The target is the short form salivary protein D7R5 of Anopheles gambiae.

Target sequence: VSDCVRHVSESARNTVCDVRQYRVTKGVEADRYVQCFMTALGFADESGSIQRSNVLTALDAVETHDGVYTDAVDVCLSKAKKLPGTERSGSFFSCMLRTESAQNFRDAVELQELRVASKWPEGERFDRSKVQLMMRELNSQLRC

Starting minibinder sequence: DDDDFMDEALNYYVDRYRELRAAARSGGAAAEEELRRFFERAIRFFRSQGLEEALRLFLRLIQ

The two are predicted to dock like this:
């Protein structure tokens, strides 16, 4: 994930921080960053196909409610699949942030980033405050 | 935009509902229960998103 900034020019570096702050961000560089980011989390493959089962597994790890996020995921998948592969991750990411499951999605993304970076103890239960504290450190390292 | 999201959600639920209804015509009690649960999920989703106009349209389109 940390090396995904290579897809964004220095003049568009604010795009990285906007995406990491979950601001809906349009553009080719935002799409490149989000595709790299989603692929590193295992939520997309290199062709841009969104990995439904992996996304749902990450949401299951943070969800304590009735599972409405499954519907949000399926609506957002339907929207994204109508786009070229390079735009699908950005579309899916932005779409999920517009749903009632946005907070669950942000939590899932952050926990998953910590897991793929080997910064989250195996088997430890999700704790939003702890995840958010650790994410501040990662974002600081990206000058966000 | 917001209109694009509403249209996509509506299309998704209408298409999926019609598929499940067709399956329920030839399926048993399990297929009918799946249709009923999906209908309740669709209603819950539209209400959770504040899409009351889309909900009313959904109900009209699946009649």
């Amino acid at each position: 994930v940390s090396d995904c900034v290579r897809h964004v020019s220095e003049s568009a570096r604010n795009t990285v921080c906007d995406v990491r702050q979950y601001r809906v961000t349009k553009g080719v560089e935002a799409d490149r960053y989000v595709q790299c980011f989603m692929t590193a989390l295992g939520f997309a493959d290199e062709s841009g196909s969104i990995q439904r089962s992996n996304v749902l597994t990450a949401l299951d790890a943070v969800e304590t409610h009735d599972g409405v996020y499954t519907d949000a995921v399926d609506v957002c998948l339907s929207k994204a699949k109508k786009l070229p592969g390079t735009e699908r991750s950005g579309s899916f990411f932005s779409c999920m942030l517009r749903t009632e499951s946005a907070q669950n999605f942000r939590d899932a993304v952050e926990l998953q980033e910590l897991r793929v970076a080997s910064k989250w103890p195996e088997g430890e239960r999700f704790d939003r405050s702890k995840v958010q504290l650790m994410m501040r450190e990662l974002n600081s390292q990206l000058r966000c | 935009d917001d209109d694009d999201f509403m249209d996509e959600a509506l299309n998704y639920y209408v298409d999926r509902y019609r598929e499940l209804r067709a399956a329920a015509r030839s399926g048993g009690a399990a297929a009918e229960e799946e249709l009923r649960r999906f209908f309740e999920r669709a209603i819950r989703f539209f209400r959770s998103q504040g899409l009351e106009e889309a909900l009313r349209l959904f109900l009209r389109l699946i009649q």

All structures and outcomes here are computed predictions, and none has been tested by experiment.

## Step 1: positions 2 and 41

The starting binder has no reliable placement on the target. What happens on mutating its Asp2 to Gln in helix 1 and Arg41 to Tyr in helix 2?

Prediction: The pair is expected to make no difference. The binder still lacks a dependable pose, and the starting design remains the reference for comparison.

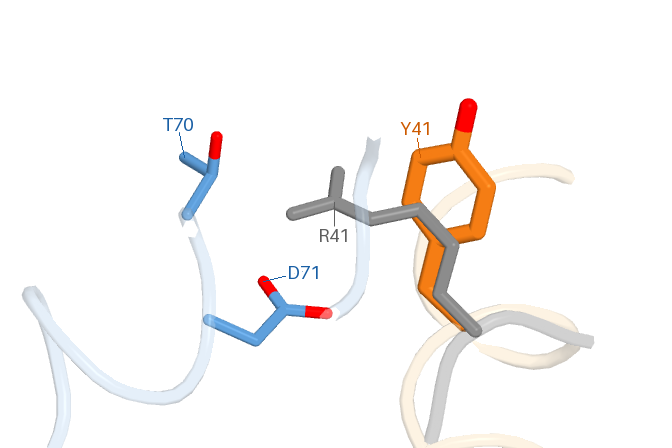
Arg41 to Tyr, with the old side chain gray, the new one orange, and target Thr70 and Asp71 blue. Dashes in these pictures mark polar contacts in a single prediction; only those that persist from model to model count as bonds in the text.

## Step 2: positions 5 and 41

With no contacts yet to go on, what follows from Phe5 to Trp in helix 1 and Arg41 to Pro?

Prediction: These mutations are expected neither to help nor to hurt. The placement stays uncertain, and neither is kept.

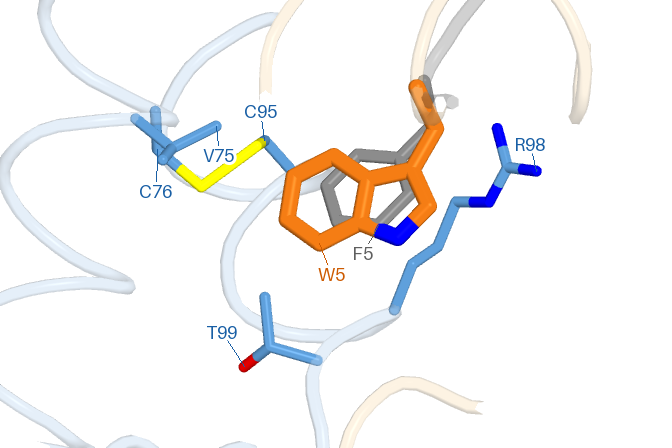
Phe5 to Trp, with target Val75, Cys95, Arg98 and Thr99.

## Step 3: positions 4 and 8

Asp4 to Glu lengthens one acidic side chain of helix 1, and Glu8 to Asp shortens another. Neither has a defined partner so far. How does the binder respond?

Prediction: The exchange is predicted to improve binding and becomes the reference. Glu4 and Asp8, a helical turn apart, form salt bridges with target Lys79, and Asp8 also rests against it. Since the charge is unchanged, side-chain reach probably matters, though the mutations cannot be credited separately.

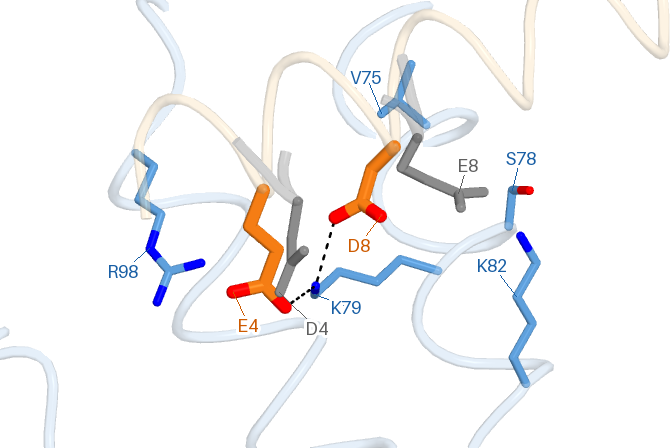
Asp4 to Glu and Glu8 to Asp, with target Lys79, Lys82 and Arg98.

## Step 4: positions 1 and 51

In the binder's loops, Asp1 grazes target Arg98 and Leu51 has no lasting target contact. What do Asp1 to Ser and Leu51 to Phe do?

Prediction: They are expected to hurt and are dropped. The binder loses its reliable placement, which the sparse original contacts do not explain.

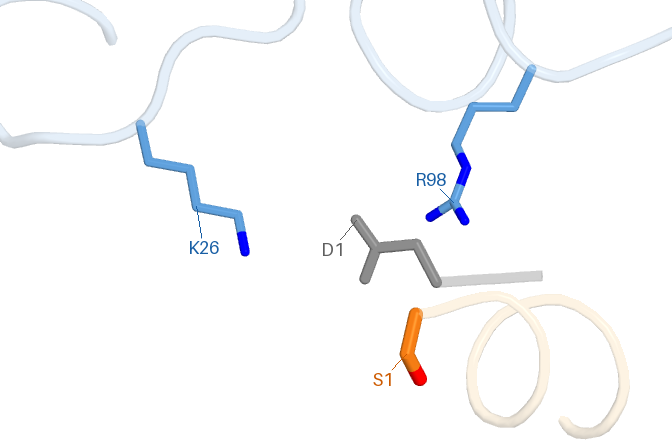
Asp1 to Ser, with target Lys26 and Arg98.

## Step 5: positions 13 and 49

Tyr13 in helix 1 only brushes target Asp71 and Val75. Gln49 in helix 2 lies against target Glu100 and hydrogen bonds to its backbone. What comes of Tyr13 to Phe and Gln49 to Asn?

Prediction: This pair is predicted to boost binding greatly, and both join the reference. Phe13 settles against target Asp71 and Val75, while the shorter Asn49 keeps the backbone hydrogen bond. Losing the hydroxyl may let the ring sit closer to the target helix, but either mutation could be responsible.

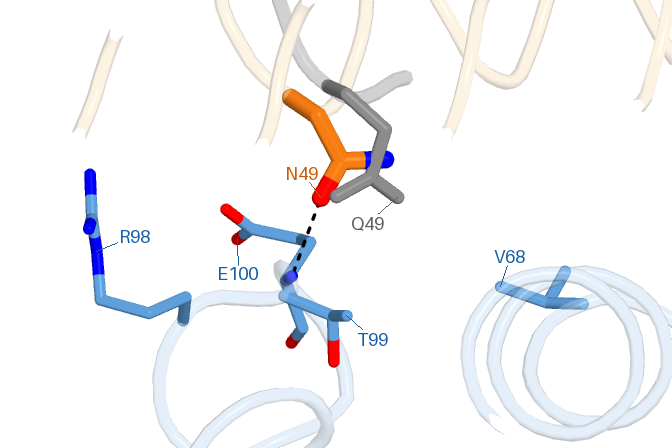
Gln49 to Asn, with target Val68, Arg98, Thr99 and Glu100.

## Step 6: positions 41 and 48

On helix 2, Arg41 forms a salt bridge with target Asp71, and Ser48 just reaches target Glu100. How do Arg41 to His and Ser48 to Arg fare?

Prediction: They are predicted to impair binding, so the reference stands. His41 meets target Asp71 through a hydrogen bond, and Arg48 leans on target Val68 and Glu100. Binder Arg44 takes over the bridge to Asp71, but binder Phe13 loses its packing there. The shorter, mostly neutral histidine may be a poor substitute beside this carboxylate.

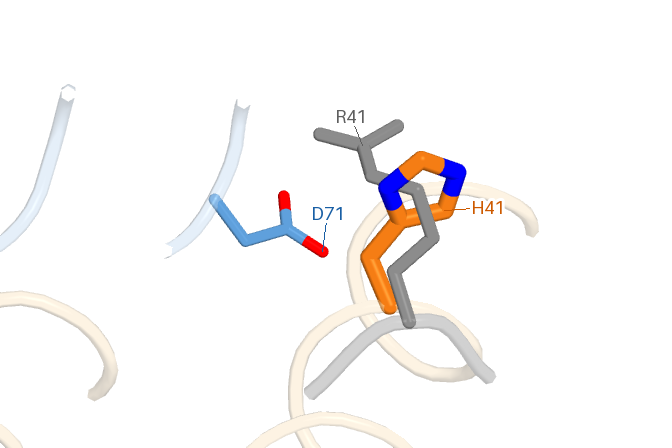
Arg41 to His, with target Asp71.

## Step 7: positions 8 and 12

Binder Asp8 pairs with target Lys79, and Tyr12, a turn further along, covers target Asp74 and Val75. What is the effect of Asp8 to Tyr and Tyr12 to Met?

Prediction: The combination is predicted to be damaging and is set aside. Tyr8 lies against target Ser78 and Lys79 and hydrogen bonds to Lys82, while Met12 keeps the old tyrosine's partners. Likely costs are the missing salt bridge at position 8 and binder Phe13's lost packing against target Val75.

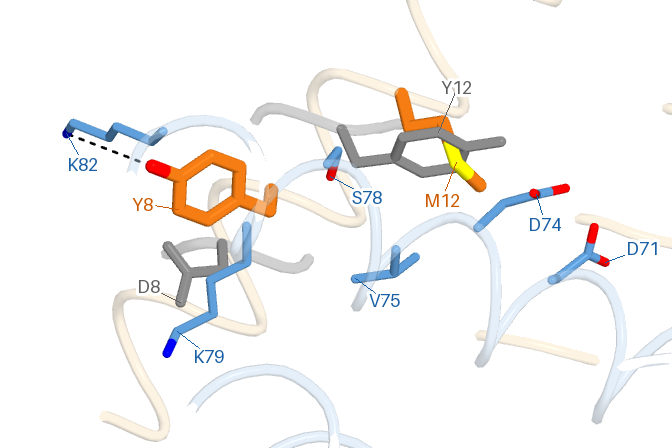
Asp8 to Tyr and Tyr12 to Met, with target Asp74, Val75, Ser78, Lys79 and Lys82.

## Step 8: positions 54 and 55

Neither Ala54 nor Leu55, in helix 3, consistently touches the target. What results from Ala54 to Gly and Leu55 to Glu?

Prediction: The pair is predicted to be advantageous and is carried forward. The new residues also stay off the interface, so their contacts do not explain the gain. An effect on how the binder's helices sit together is possible.

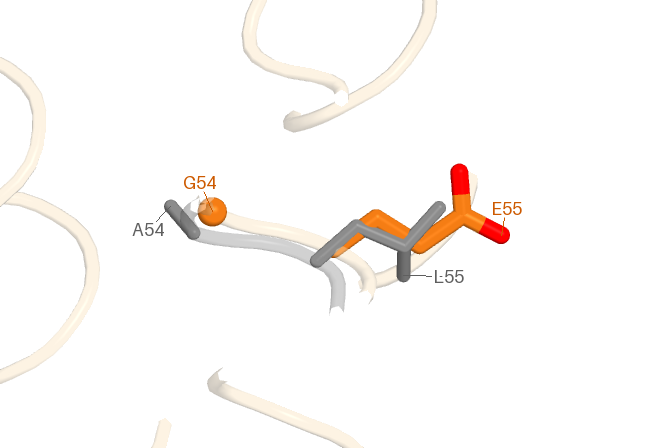
Ala54 to Gly and Leu55 to Glu, with no target residue near enough to show.

## Step 9: positions 1 and 48

Binder Asp1 now has no regular partner, and Ser48 skims target Glu100. What about Asp1 to Ser with Ser48 to Arg?

Prediction: Both are predicted to be tolerated, with no clear gain, and the reference is unchanged. Ser1 stays free, Arg48 rests on target Glu100, and binder Asn49 gains a backbone hydrogen bond with target Arg98. This points toward Phe51 and His41 as the trouble in steps 4 and 6, although the reference has since changed.

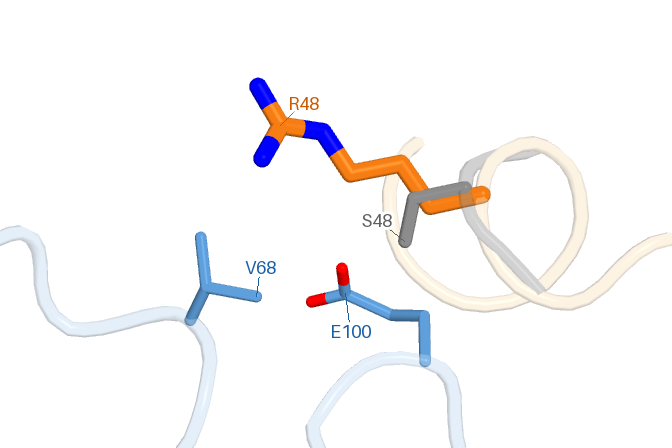
Ser48 to Arg, with target Val68 and Glu100.

## Step 10: positions 8 and 31

Asp8 bridges to target Lys79, while Ala31 in helix 2 is off the interface. How do Asp8 to Glu and Ala31 to Gly affect the design?

Prediction: They are predicted to diminish binding and are not kept. Glu8 still touches target Lys79, but its salt bridge moves to Lys82. Binder Glu4 also loses its bridge to Lys79, and binder Tyr12 and Phe13 lose packing on target Ser78 and Val75, respectively. The longer acid may shift helix 1 along the target.

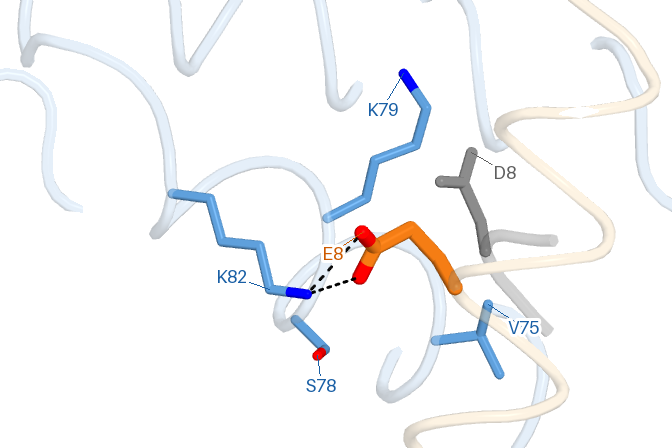
Asp8 to Glu, with target Val75, Ser78, Lys79 and Lys82.

## Step 11: positions 5 and 12

Binder Phe5 sits against target Arg98 and Thr99, and binder Tyr12 spans target Asp74, Val75 and Ser78. What happens with Phe5 to Glu and Tyr12 to Asn?

Prediction: This is expected to hurt badly, and the reference stays. No trustworthy pose remains. Trading both rings for smaller polar groups probably removes much of the surface that helix 1 buries against the target.

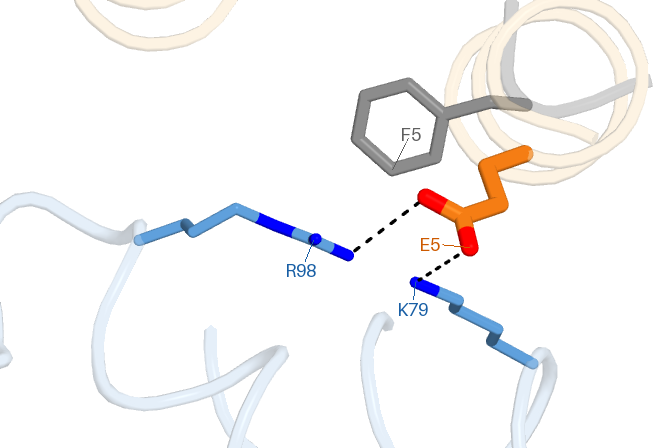
Phe5 to Glu, with the old binder overlaid on the new pose and target Lys79 and Arg98 shown.

## Step 12: positions 4 and 8

Binder Glu4 and Asp8 share target Lys79. What follows from Glu4 to Asp and Asp8 to Glu?

Prediction: Undoing step 3 is predicted to impair binding, and the change is discarded. Asp4 hardly reaches target Lys79, and Glu8 again bridges to Lys82. The binder's rings lose the same packing as in step 10, which suggests that Lys79 is better served by a long acid at 4 and a short one at 8.

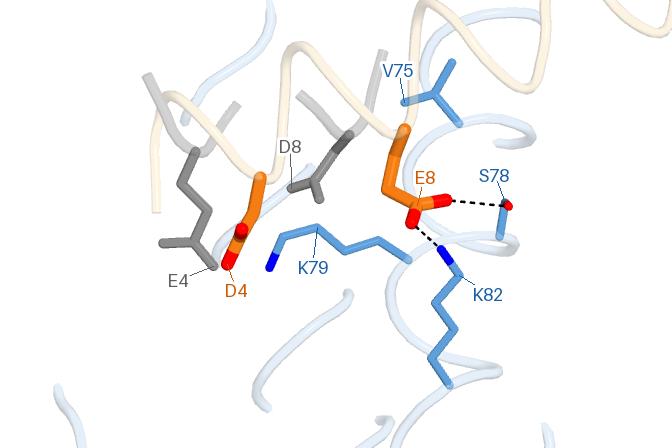
Glu4 to Asp and Asp8 to Glu, with target Val75, Ser78, Lys79 and Lys82.

## Step 13: positions 5 and 8

Phe5 contacts target Arg98 and Thr99, and Asp8 holds target Lys79. How does the binder fare with Phe5 to Leu and Asp8 to Glu?

Prediction: The pair is predicted to be severely damaging, so neither is adopted. Leu5 retains only target Thr99, Glu8 bridges to target Lys82, and target Arg98 switches from binder Asp2 to Asp1 and Glu4. Glu8 is the recurring suspect, though the contacts do not clearly explain why this loss is so large.

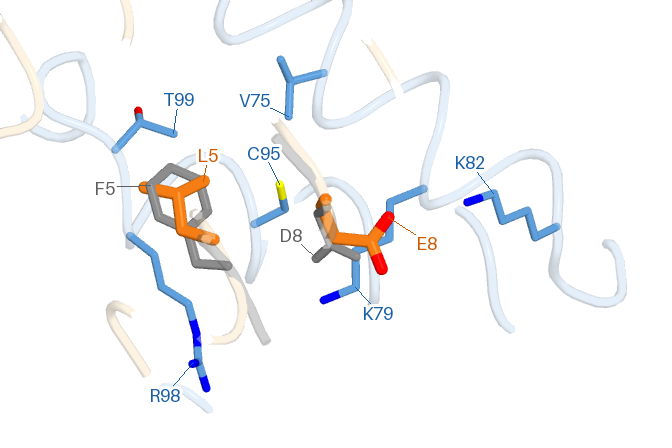
Phe5 to Leu and Asp8 to Glu, with target Lys79, Lys82, Arg98 and Thr99.

## Step 14: positions 4 and 9

Glu4 forms a salt bridge with target Lys79, and Ala9 in helix 1 lightly touches target Val75. What do Glu4 to Gln and Ala9 to Leu bring?

Prediction: They are predicted to diminish binding sharply and are rejected. The binder can no longer be placed reliably. Glutamine lacks the charge for a salt bridge, and leucine may crowd target Val75, so either could be at fault.

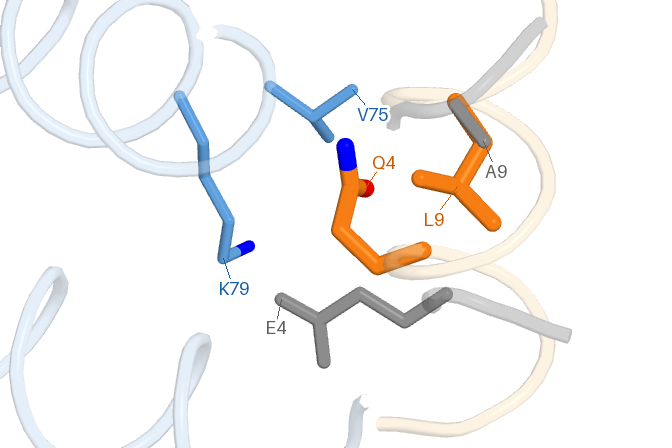
Glu4 to Gln and Ala9 to Leu, with target Val75 and Lys79.

## Step 15: positions 12 and 49

Tyr12 lies across target Asp74, Val75 and Ser78, while binder Asn49 hydrogen bonds to the backbone of target Glu100. What comes of Tyr12 to Ile and Asn49 to Tyr?

Prediction: The mutations are expected to hurt greatly, and the reference holds. The pose again becomes uncertain. Branched isoleucine may not replace a flat ring, and tyrosine may be too bulky beside the target loop.

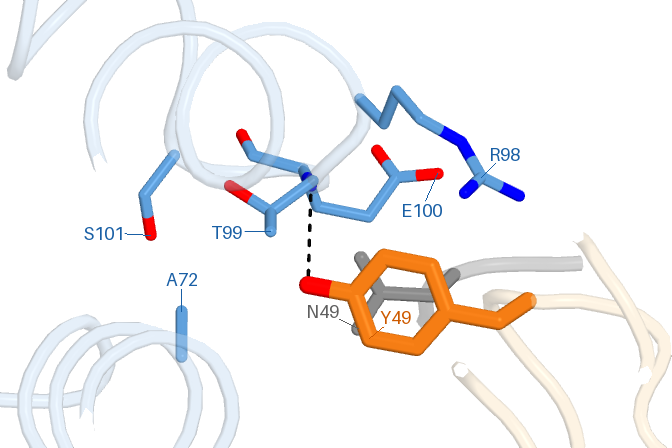
Asn49 to Tyr, with target Ala72, Thr99, Glu100 and Ser101.

## Step 16: positions 2 and 11

In helix 1, Asp2 bridges to target Arg98 and Asn11 grazes target Lys82. What is the effect of Asp2 to Ser and Asn11 to Asp?

Prediction: The pair is predicted to be tolerated but does not displace the reference. Ser2 only brushes target Arg98, while Asp11 forms a salt bridge with target Lys82. The gain and loss plausibly cancel.

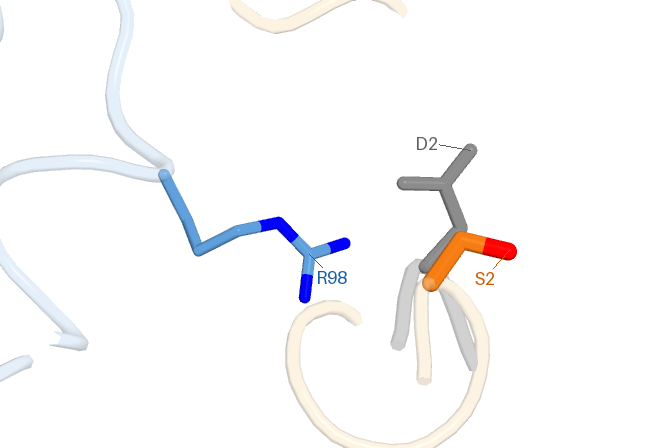
Asp2 to Ser, with target Arg98.

## Step 17: positions 39 and 48

In helix 2, Phe39 has no persistent target contact, and Ser48 scarcely meets target Glu100. How do Phe39 to His and Ser48 to Arg fare?

Prediction: Little change in binding is expected, and neither is kept. His39 stays off the interface, and Arg48 forms a salt bridge with target Glu100. Rearrangement around target Arg98, which trades binder Asp2 and Phe5 for Asp1 and Glu4, may offset this, or the new bridge may simply be worth little.

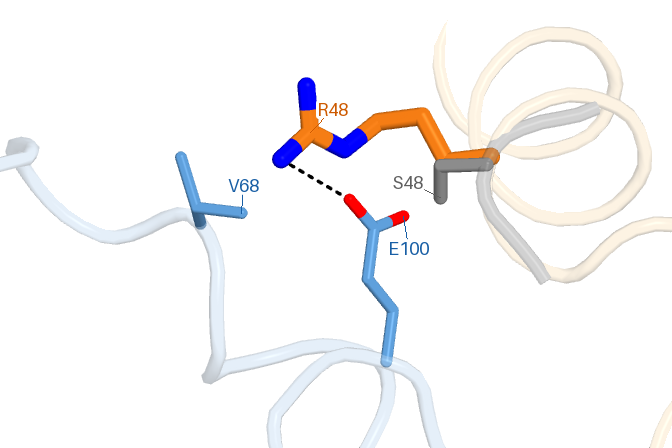
Ser48 to Arg, with target Val68 and Glu100.

## Step 18: positions 5 and 33

Phe5 rests on target Arg98 and Thr99, while Glu33 in helix 2 has no regular target partner. What results from Phe5 to Leu and Glu33 to Arg?

Prediction: The pair is expected to help slightly and becomes the reference. Leu5 touches target Thr99, and Arg33 stays off the interface. Binder Ala9 now packs against target Val75, and binder Arg41 against target Asp71. The smaller leucine may allow a closer fit when Asp8 is present, unlike in step 13, but an indirect effect of Arg33 is also possible.

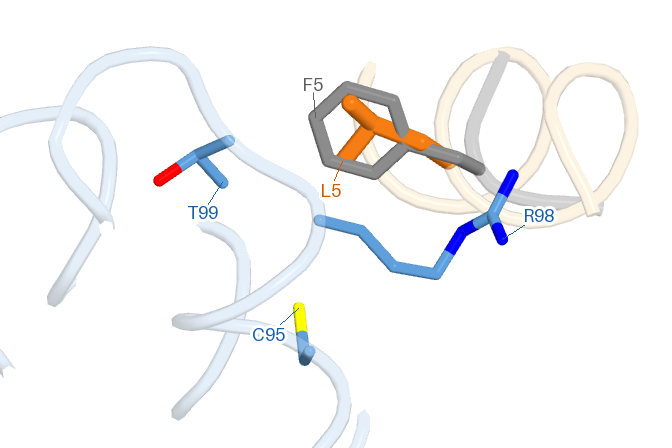
Phe5 to Leu, with target Cys95, Arg98 and Thr99.

## What the predictions favor

The best design carries the mutations of steps 3, 5, 8 and 18. Its interface is modelled with confidence, and it is predicted to bind far better than the start.

Final sequence: DDDELMDDALNYFVDRYRELRAAARSGGAAAERELRRFFERAIRFFRSNGLEEGERLFLRLIQ

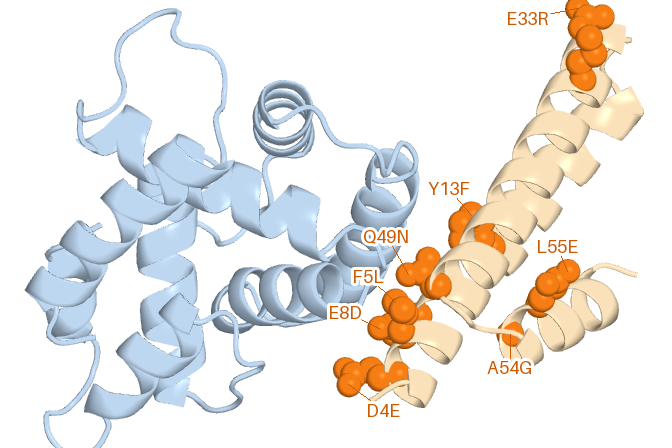
The final complex, with the target pale blue, the binder pale orange and the mutated side chains as orange spheres.

The predictions favor a binder that covers the target helix from Asp71 to Lys79 and reaches the loop at Thr99 and Glu100. At the center, target Val75 is surrounded by the binder's small Ala9 and the rings of Tyr12, Phe13 and Phe45, the last also touching target Asp71 and Ala72. Charges flank this patch: binder Glu4 and Asp8 pair with target Lys79, and binder Arg41 with target Asp71. At the loop, the favored binder residues are a hydrophobic Leu or Phe at 5, against target Thr99, and a compact amide at 49, bonded to the backbone of target Glu100.

Because mutations come in pairs, the cautions are inferences. The predictions argue against a longer side chain at binder position 8, a shorter or neutral one at 4, bulk at 9 or 49, histidine at 41, an acid at 5, and loss of the ring at 12. New salt bridges at the rim, from positions 11 or 48, bring no clear predicted gain.